Student: What surface does this nanobody cover?

Tutor: A patch of helices and adjoining loops on an Apea-like HEPN domain-containing protein from Pseudomonadota. The structures and binding outcomes here are all predictions, with no measurements behind them.

Student: I'll number each chain sequentially, without an antibody scheme.

Target: MTINTQAFSASEWIARNTRGGVHITAETQTAVSNFTTMWNFFESALCENRASVAAFEKLMSRCQPDAFPKDIAHTLVECITFWRFRYRTPHGFGDRFSNLHFRKSDRRDLVESVLSSDTAPAADELLALMIIVYRIRNNLFHGLKSFEKLNEQTKNLDNASRCMAAILTVVPSAIVHPERQLQLANA

Starting binder: QVQLQESGGGLVQAGGSLRLSCAASGRISDRYPMGWFRQAPGKEREFVAAVGSSLFFTYNADSVKGRFTISRDNAKNTVSLQMNSLKPEDTAVYYCAAFLDPYASADKYHYWGQGTQVTVSS

Backbone model:
């Protein structure tokens, strides 16, 4: 038995020790790592360590979505556009949307309304984005029988990470760089 | 006023390749992906591919996945569709568009080209 003194690698452990882990792409491993990091940051900084739809609604009072900087607003539009293309079908919503497994309190009707409309208010778009990210987080590893299935989520997780980063940039918190927060307060 | 102009259509044998190009005159809102729809005789217009203005990701219909590649050059205000391994089933008029939802009715699209014919002979 040889003791390895190198730093621990979650991606190497998963590749060696799980069903399908050897087939996870480097891109997927990075996407999962980025998403889990950004989610923990988001939940701690913006949701008082306890994410819920109610916490997202409370967070809305700390920002003015109609007044976000152009680069942030553009990023959020691209994020919602990605999920329109991912979740919509000619007759409503597809299996990928069903796999978010919305619970009774998760305001599925709001998310559907936003994804079906090009005129939703910016506040409704922002709330829907946070709910989608939350549903992705709740379901990422749920019922996973083979780790290589995560390769199907790479772009979904990247979109969610970009979404959380954009929100963290514009909603005041103690963790975001002080100069950045001052610039947003003066906007 | 924005106008979209397609080019690059034509006749090609099955297995061949074509590259469609679309030039936009004027400014298109950052909210709109740009891309391609197609309409075969007797069929409804269907989504083919789209790319966002940030170039972060692309969208492809399942019927063309792996064969068609969309790209966008914001400096030239153009979008292109590289079509490889063409099949007779790809025969259609191809329309460039700027659009928000691939499944919205045509009256919700903000900008359309006039179309270019692609014919794939067997």
């Amino acid at each position: 038995m040889t003791i390895n003194t190198q730093a621990f690698s979650a991606s190497e452990w998963i590749a060696r020790n799980t069903r399908g882990g050897v087939h996870i792409t480097a891109e997927t491993q990075t996407a999962v790592s980025n998403f889990t990091t950004m989610w923990n940051f988001f939940e701690s900084a913006l949701c008082e360590n306890r994410a819920s739809v109610a916490a997202f609604e409370k967070l809305m009072s700390r920002c003015q979505p109609d007044a976000f900087p152009k680069d942030i607003a553009h990023t959020l539009v691209e994020c919602i556009t990605f999920w329109r293309f991912r979740y919509r079908t000619p007759h409503g919503f597809g299996d990928r949307f069903s796999n978010l497994h919305f619970r009774k309190s998760d305001r599925r009707d709001l998310v559907e309304s936003v994804l079906s409309s090009d005129t939703a208010p910016a506040a409704d778009e922002l709330l829907a984005l946070m709910i989608i990210v939350y549903r992705i987080r709740n379901n990422l590893f749920h019922g996973l029988k083979s780790f290589e299935k995560l390769n199907e989520q790479t772009k979904n997780l990247d979109n969610a990470s970009r979404c959380m980063a954009a929100i963290l940039t514009v909603v005041p918190s103690a963790i975001v760089h002080p100069e950045r927060q001052l610039q947003l307060a003066n906007a | 006023q924005v106008q979209l102009q397609e080019s690059g259509g034509g006749l090609v044998q099955a297995g061949g390749s074509l590259r469609l190009s679309c030039a936009a005159s004027g400014r298109i809102s950052d909210r709109y992906p740009m891309g391609w729809f197609r309409q075969a005789p007797g069929k409804e217009r269907e989504f083919v591919a789209a790319v966002g203005s940030s170039l972060f990701f692309t969208y492809n219909a399942d019927s063309v996945k792996g064969r068609f590649t969309i790209s966008r050059d914001n400096a030239k205000n153009t979008v292109s569709l590289q079509m490889n391994s063409l099949k007779p089933e790809d025969t259609a008029v191809y329309y460039c568009a700027a659009f928000l939802d691939p499944y919205a009715s045509a009256d919700k699209y903000h900008y359309w080209g006039q179309g270019t014919q692609v014919t794939v002979s067997s």

The binder is our first template. Its G52, in CDR2, only grazes target E78. What would you expect from G52L?

Tutor: Expect stronger binding. Leucine rests against target T81, probably filling space that glycine leaves empty. This becomes the template.

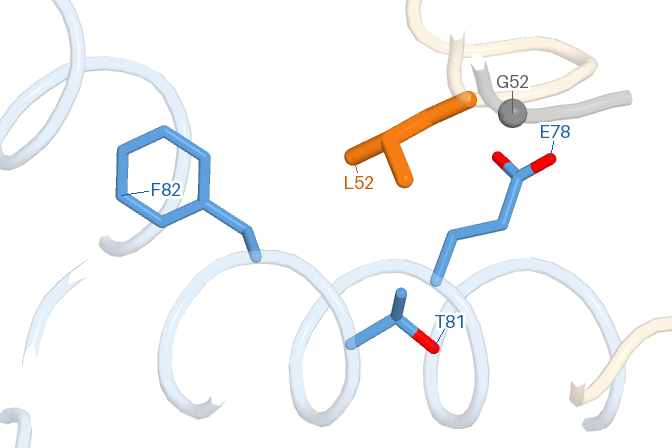
G52L near target E78, T81 and F82, with the old side chain gray, the new one orange and target residues blue. Each close-up shows one of several predicted models, with close polar atoms joined by dashes; the text counts only contacts that most of the models share.

Student: CDR1's P33 contacts target T81 and F85, while in CDR2, S53 hydrogen-bonds to target H74 and F57 meets target F82. Do P33L, S53W and F57N together enhance affinity?

Tutor: Yes, predicted affinity rises, and all three join the template. L33 keeps proline's partners, W53 lies against target H74, and N57 adds a hydrogen bond to target N159. Better packing and polar pairing may both contribute, but no single swap can take the credit.

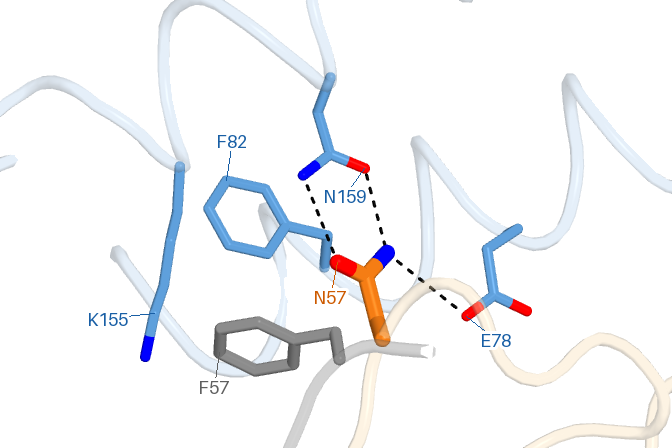
F57N with target E78, F82, K155 and N159.

Student: L33 sits on target T81 and F85, S54 skims target E78, and CDR3's Y103 covers target R88, T89 and P90. Do L33H, S54E and Y103V leave binding unchanged?

Tutor: No, predicted binding falls sharply, and the complex cannot be modelled with confidence. Losing the ring or bringing an acid near target E78 could matter, but the causes are entangled.

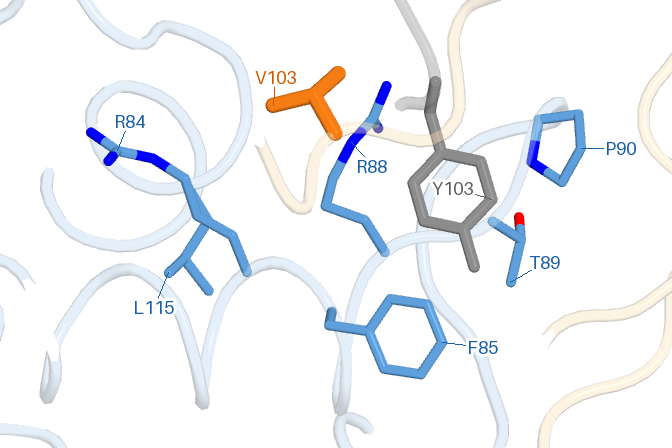
Y103V with target R84, F85, R88, T89, P90 and L115.

Student: Y109 in CDR3 hardly reaches target D118. Does Y109N help or harm?

Tutor: Neither, really, in the prediction. Asparagine is just as peripheral, so little seems to depend on this side chain. The template keeps tyrosine.

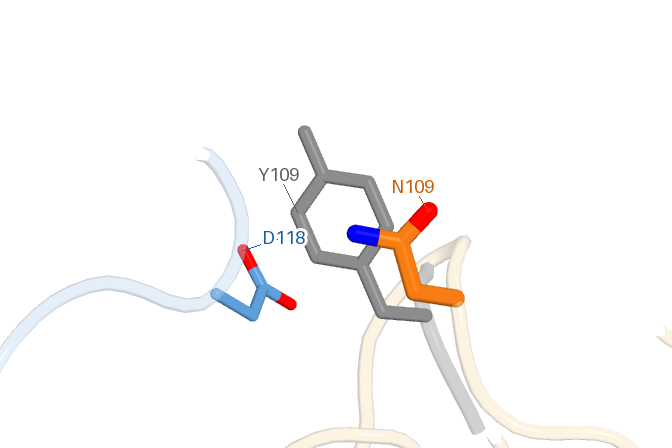
Y109N beside target D118.

Student: CDR3's D101 forms a salt bridge with target R88. Does D101N hurt?

Tutor: No, it is predicted to help. N101 hydrogen-bonds to the backbone of target S116 and S117, while binder S105 and A106 gain hydrogen bonds to target D118. An amide can donate hydrogen bonds, and removing a charge may ease the approach to that acidic residue. The template takes this swap.

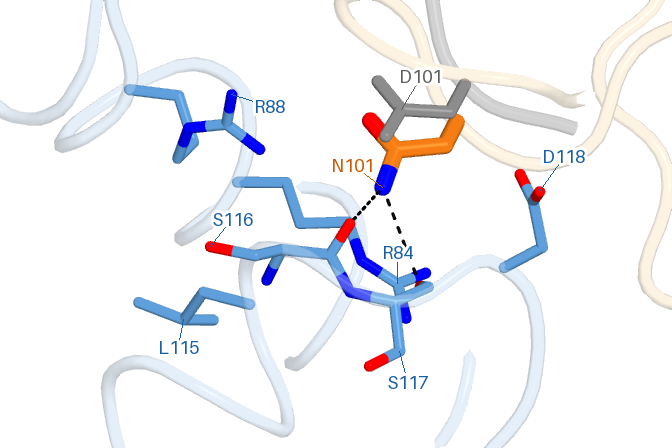
D101N among target R84, R88 and L115 through D118.

Student: Next door, L100 leans on target D118. What should L100V do to binding?

Tutor: Probably very little, by prediction. Valine keeps that contact. Binder S105 and A106 lose their bonds to it, but N101 gains contacts with target R84 and L115, perhaps compensating. Leucine stays.

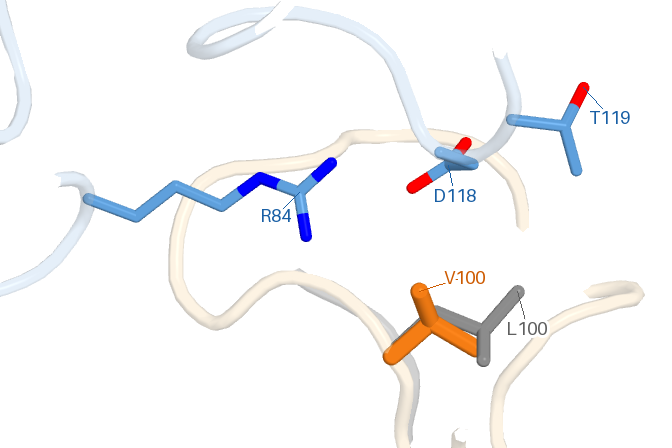
L100V with target R84, D118 and T119.

Student: S54 now hydrogen-bonds to target E78, N57 bonds to target E78 and N159, and Y109 touches target D118. What would you expect from S54T, N57D and Y109F?

Tutor: Expect much weaker binding. T54 has no stable contact, F109 only brushes target T119, and D57 puts negative charge beside target E78. Repulsion is a plausible cause, though this trial doesn't isolate it.

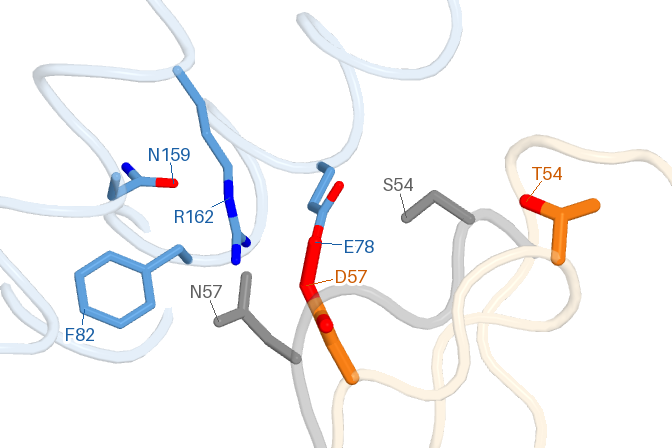
N57D and S54T with target E78, F82, N159 and R162.

Student: L55 in CDR2 makes only slight contact with target E78. Does L55I enhance affinity?

Tutor: No, predicted affinity is diminished. The local contact is much the same and doesn't explain the drop, though CDR3 loses several template hydrogen bonds.

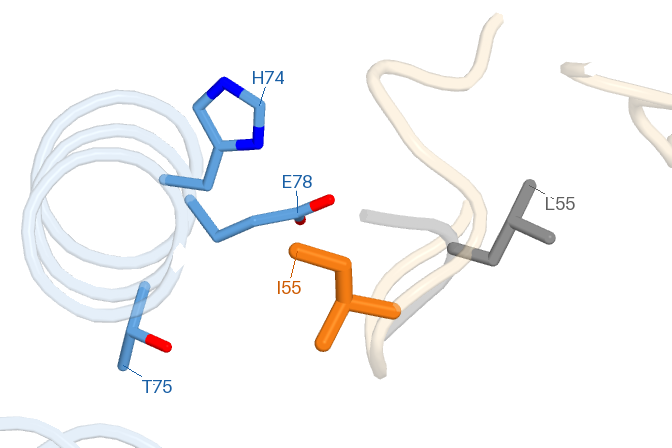
L55I near target H74, T75 and E78.

Student: S105 hydrogen-bonds to target D118. Does S105Q leave binding unchanged?

Tutor: No, modelled binding goes down. Glutamine finds no lasting partner, and binder A106 also loses its bond to target D118. A short hydroxyl side chain seems to fit this spacing better.

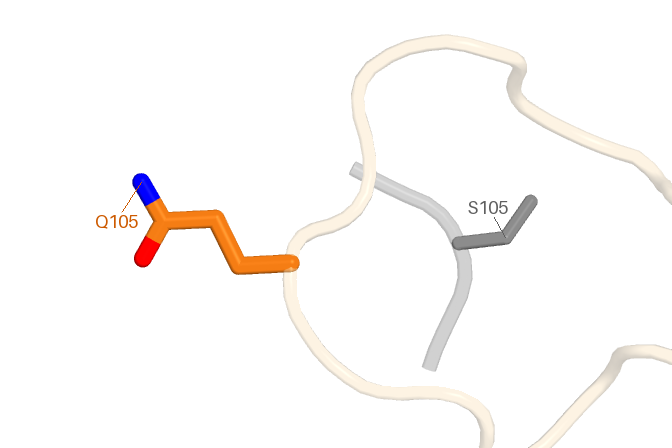
S105Q, with the old binder laid onto the new pose and no target residue close enough to draw.

Student: CDR1's R31 touches target V77 and pairs with target E125. F56 contacts target T75, E78 and R162, and Y103 covers the target's R88 loop. Do R31L, F56L and Y103G help or harm?

Tutor: They harm predicted binding greatly, leaving no reliable pose. A salt bridge partner and two aromatic rings go at once, so blame can't be assigned.

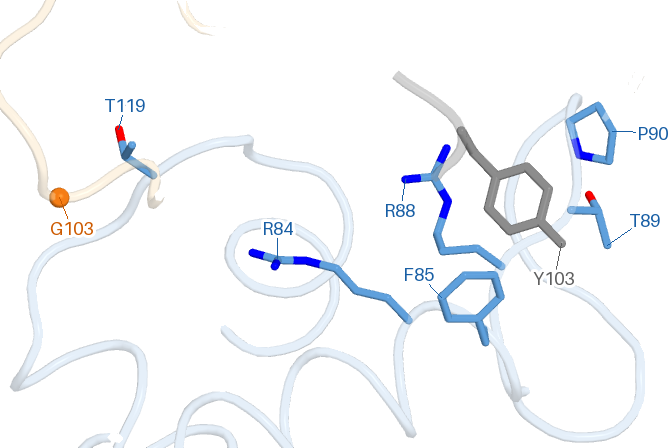
Y103G, laid onto the earlier design's pose, with target R84, F85, R88, T89, P90 and T119.

Student: Does F56G alone hurt, given the ring's contacts with target T75, E78 and R162?

Tutor: No, predicted binding is essentially unchanged. Glycine makes no steady contact, but binder L55 settles against target H74 and E78, possibly making up the loss. The template retains F56.

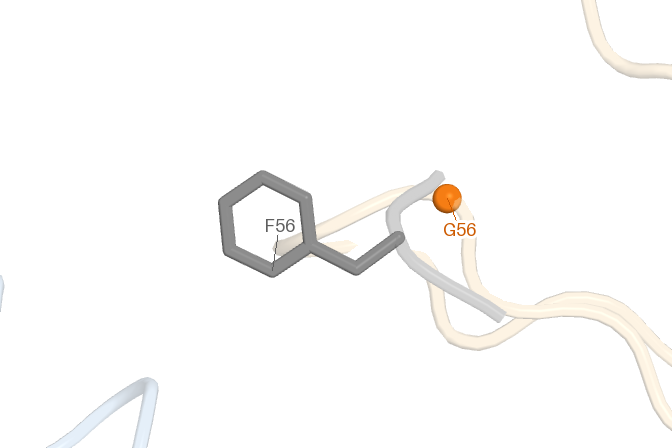
F56G, with the old binder laid onto the new pose and no target residue near enough to show.

Student: Y59, in CDR2, touches target T81, F82 and F85, and hydrogen-bonds to E78 and the F82 backbone. What should Y59W do?

Tutor: Probably weaken predicted binding a great deal. Tryptophan touches the same three residues but makes neither hydrogen bond, suggesting that tyrosine's hydroxyl matters alongside its ring.

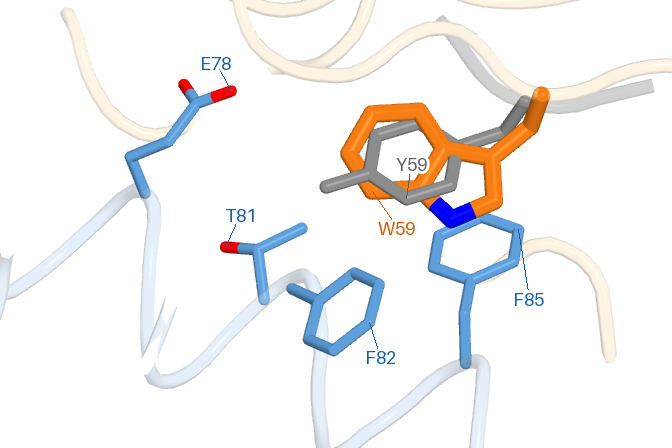
Y59W with target E78, T81, F82 and F85.

Student: N57 bonds to target E78 and N159. What would you expect from N57K?

Tutor: Expect weaker binding. Lysine makes a salt bridge with target E78, but approaches the positive target R162, and binder S54 loses its hydrogen bond. Since the design with aspartate also fares poorly, this mixed-charge spot may prefer a neutral side chain.

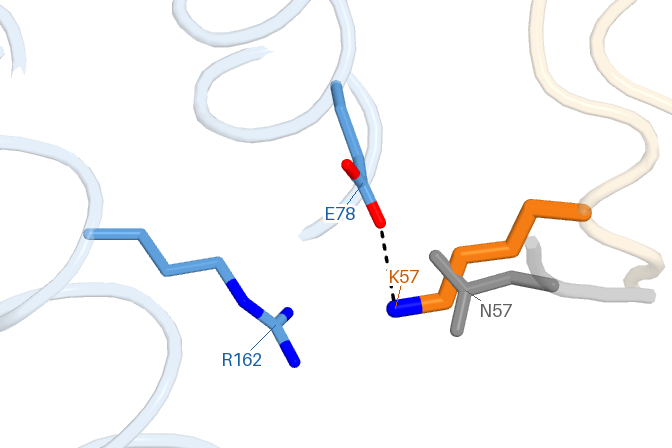
N57K near target E78 and R162, with the old binder laid onto the new pose.

Student: CDR3's P102 rests on target R84 and F85. Does P102E enhance affinity?

Tutor: No, predicted affinity is greatly diminished. Glutamate keeps only the F85 contact, with no salt bridge to target R84. Proline probably offers both a nonpolar surface and useful loop rigidity.

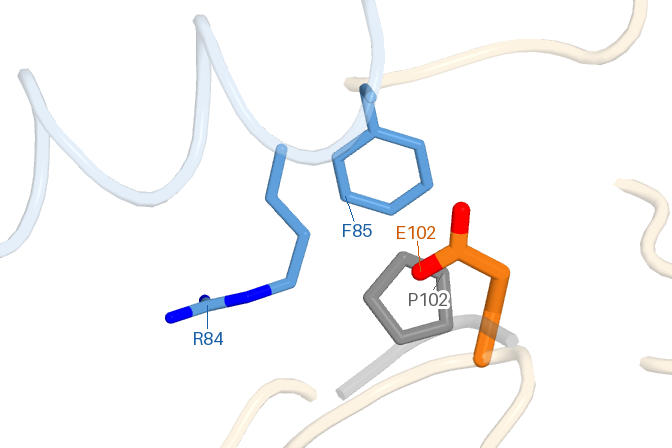
P102E with target R84 and F85.

Student: L33 lies against target T81 and F85. Does L33M leave binding unchanged?

Tutor: No, computed binding drops steeply. Methionine has the same partners, so local contacts don't explain it. Hydrogen bonds to target N159 and D118 disappear elsewhere, perhaps because the loops sit differently.

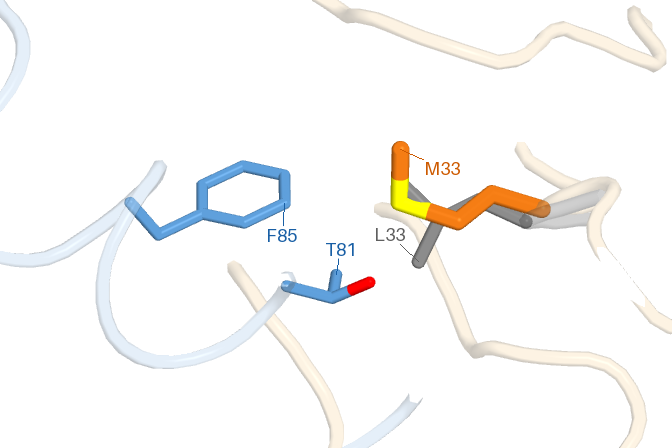
L33M with target T81 and F85.

Student: L52 contacts target V77, E78 and T81, F56 contacts target T75, E78 and R162, and N101 bonds to target S116 and S117. Do L52G, F56G and N101D help or harm?

Tutor: They harm predicted binding severely. Both glycines merely graze target E78, although D101 regains the salt bridge with target R88. F56G alone is tolerated, so reversing two earlier gains is the likely cause.

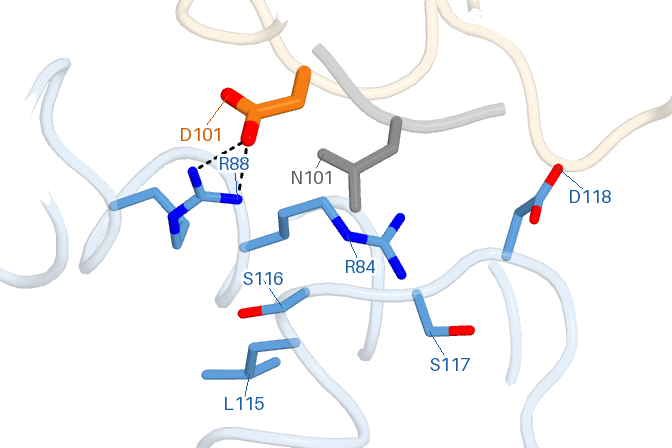
N101D among target R84, R88 and L115 through D118.

Student: Does L33Y, replacing the leucine on target T81 and F85, hurt?

Tutor: Yes, predicted binding is far weaker. Tyrosine keeps both contacts and even hydrogen-bonds to target T81, but binder N57 loses packing and a hydrogen bond at target E78. The ring may be too bulky to let CDR2 settle.

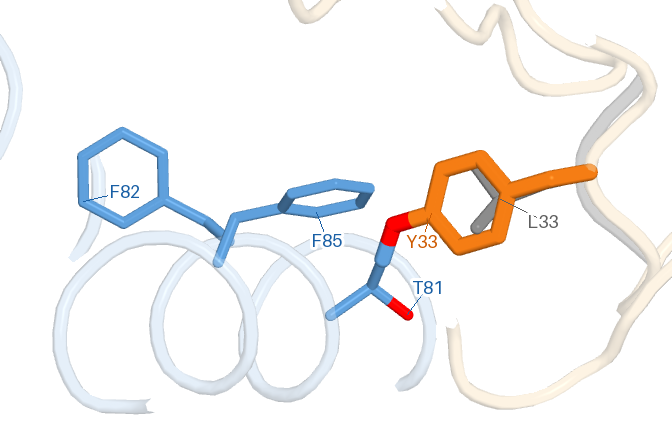
L33Y with target T81, F82 and F85.

Student: Which design is best overall?

Tutor: The template carrying P33L, G52L, S53W, F57N and D101N. It has a confidently modelled interface and is predicted to bind far better than the start.

Final binder: QVQLQESGGGLVQAGGSLRLSCAASGRISDRYLMGWFRQAPGKEREFVAAVLWSLFNTYNADSVKGRFTISRDNAKNTVSLQMNSLKPEDTAVYYCAAFLNPYASADKYHYWGQGTQVTVSS

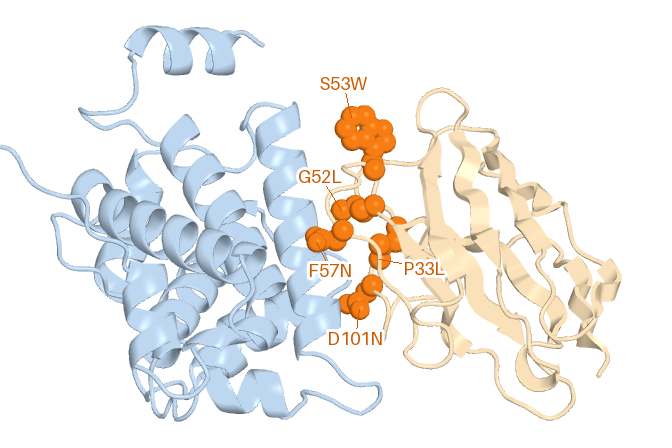
The final complex, with the target pale blue, the binder pale orange and side chains that differ from the start as orange spheres.

Student: So what does this target want?

Tutor: The predictions favor closely fitted nonpolar side chains over the target helix bearing T81 and F85: leucine at binder positions 33 and 52, and proline at 102. Around target E78 and N159 they favor neutral hydrogen bonding, from binder Y59 and N57. The target loop from S116 to D118 suits an amide at binder 101 and a small hydroxyl at 105.

Binder R31 and Y103 look worth keeping, although neither is changed alone, while 56, 100 and 109 tolerate the single swaps tried. The predictions argue against charge at 57, acids at 101 or 102, longer or bulkier side chains at 33, 59 or 105, and isoleucine at 55.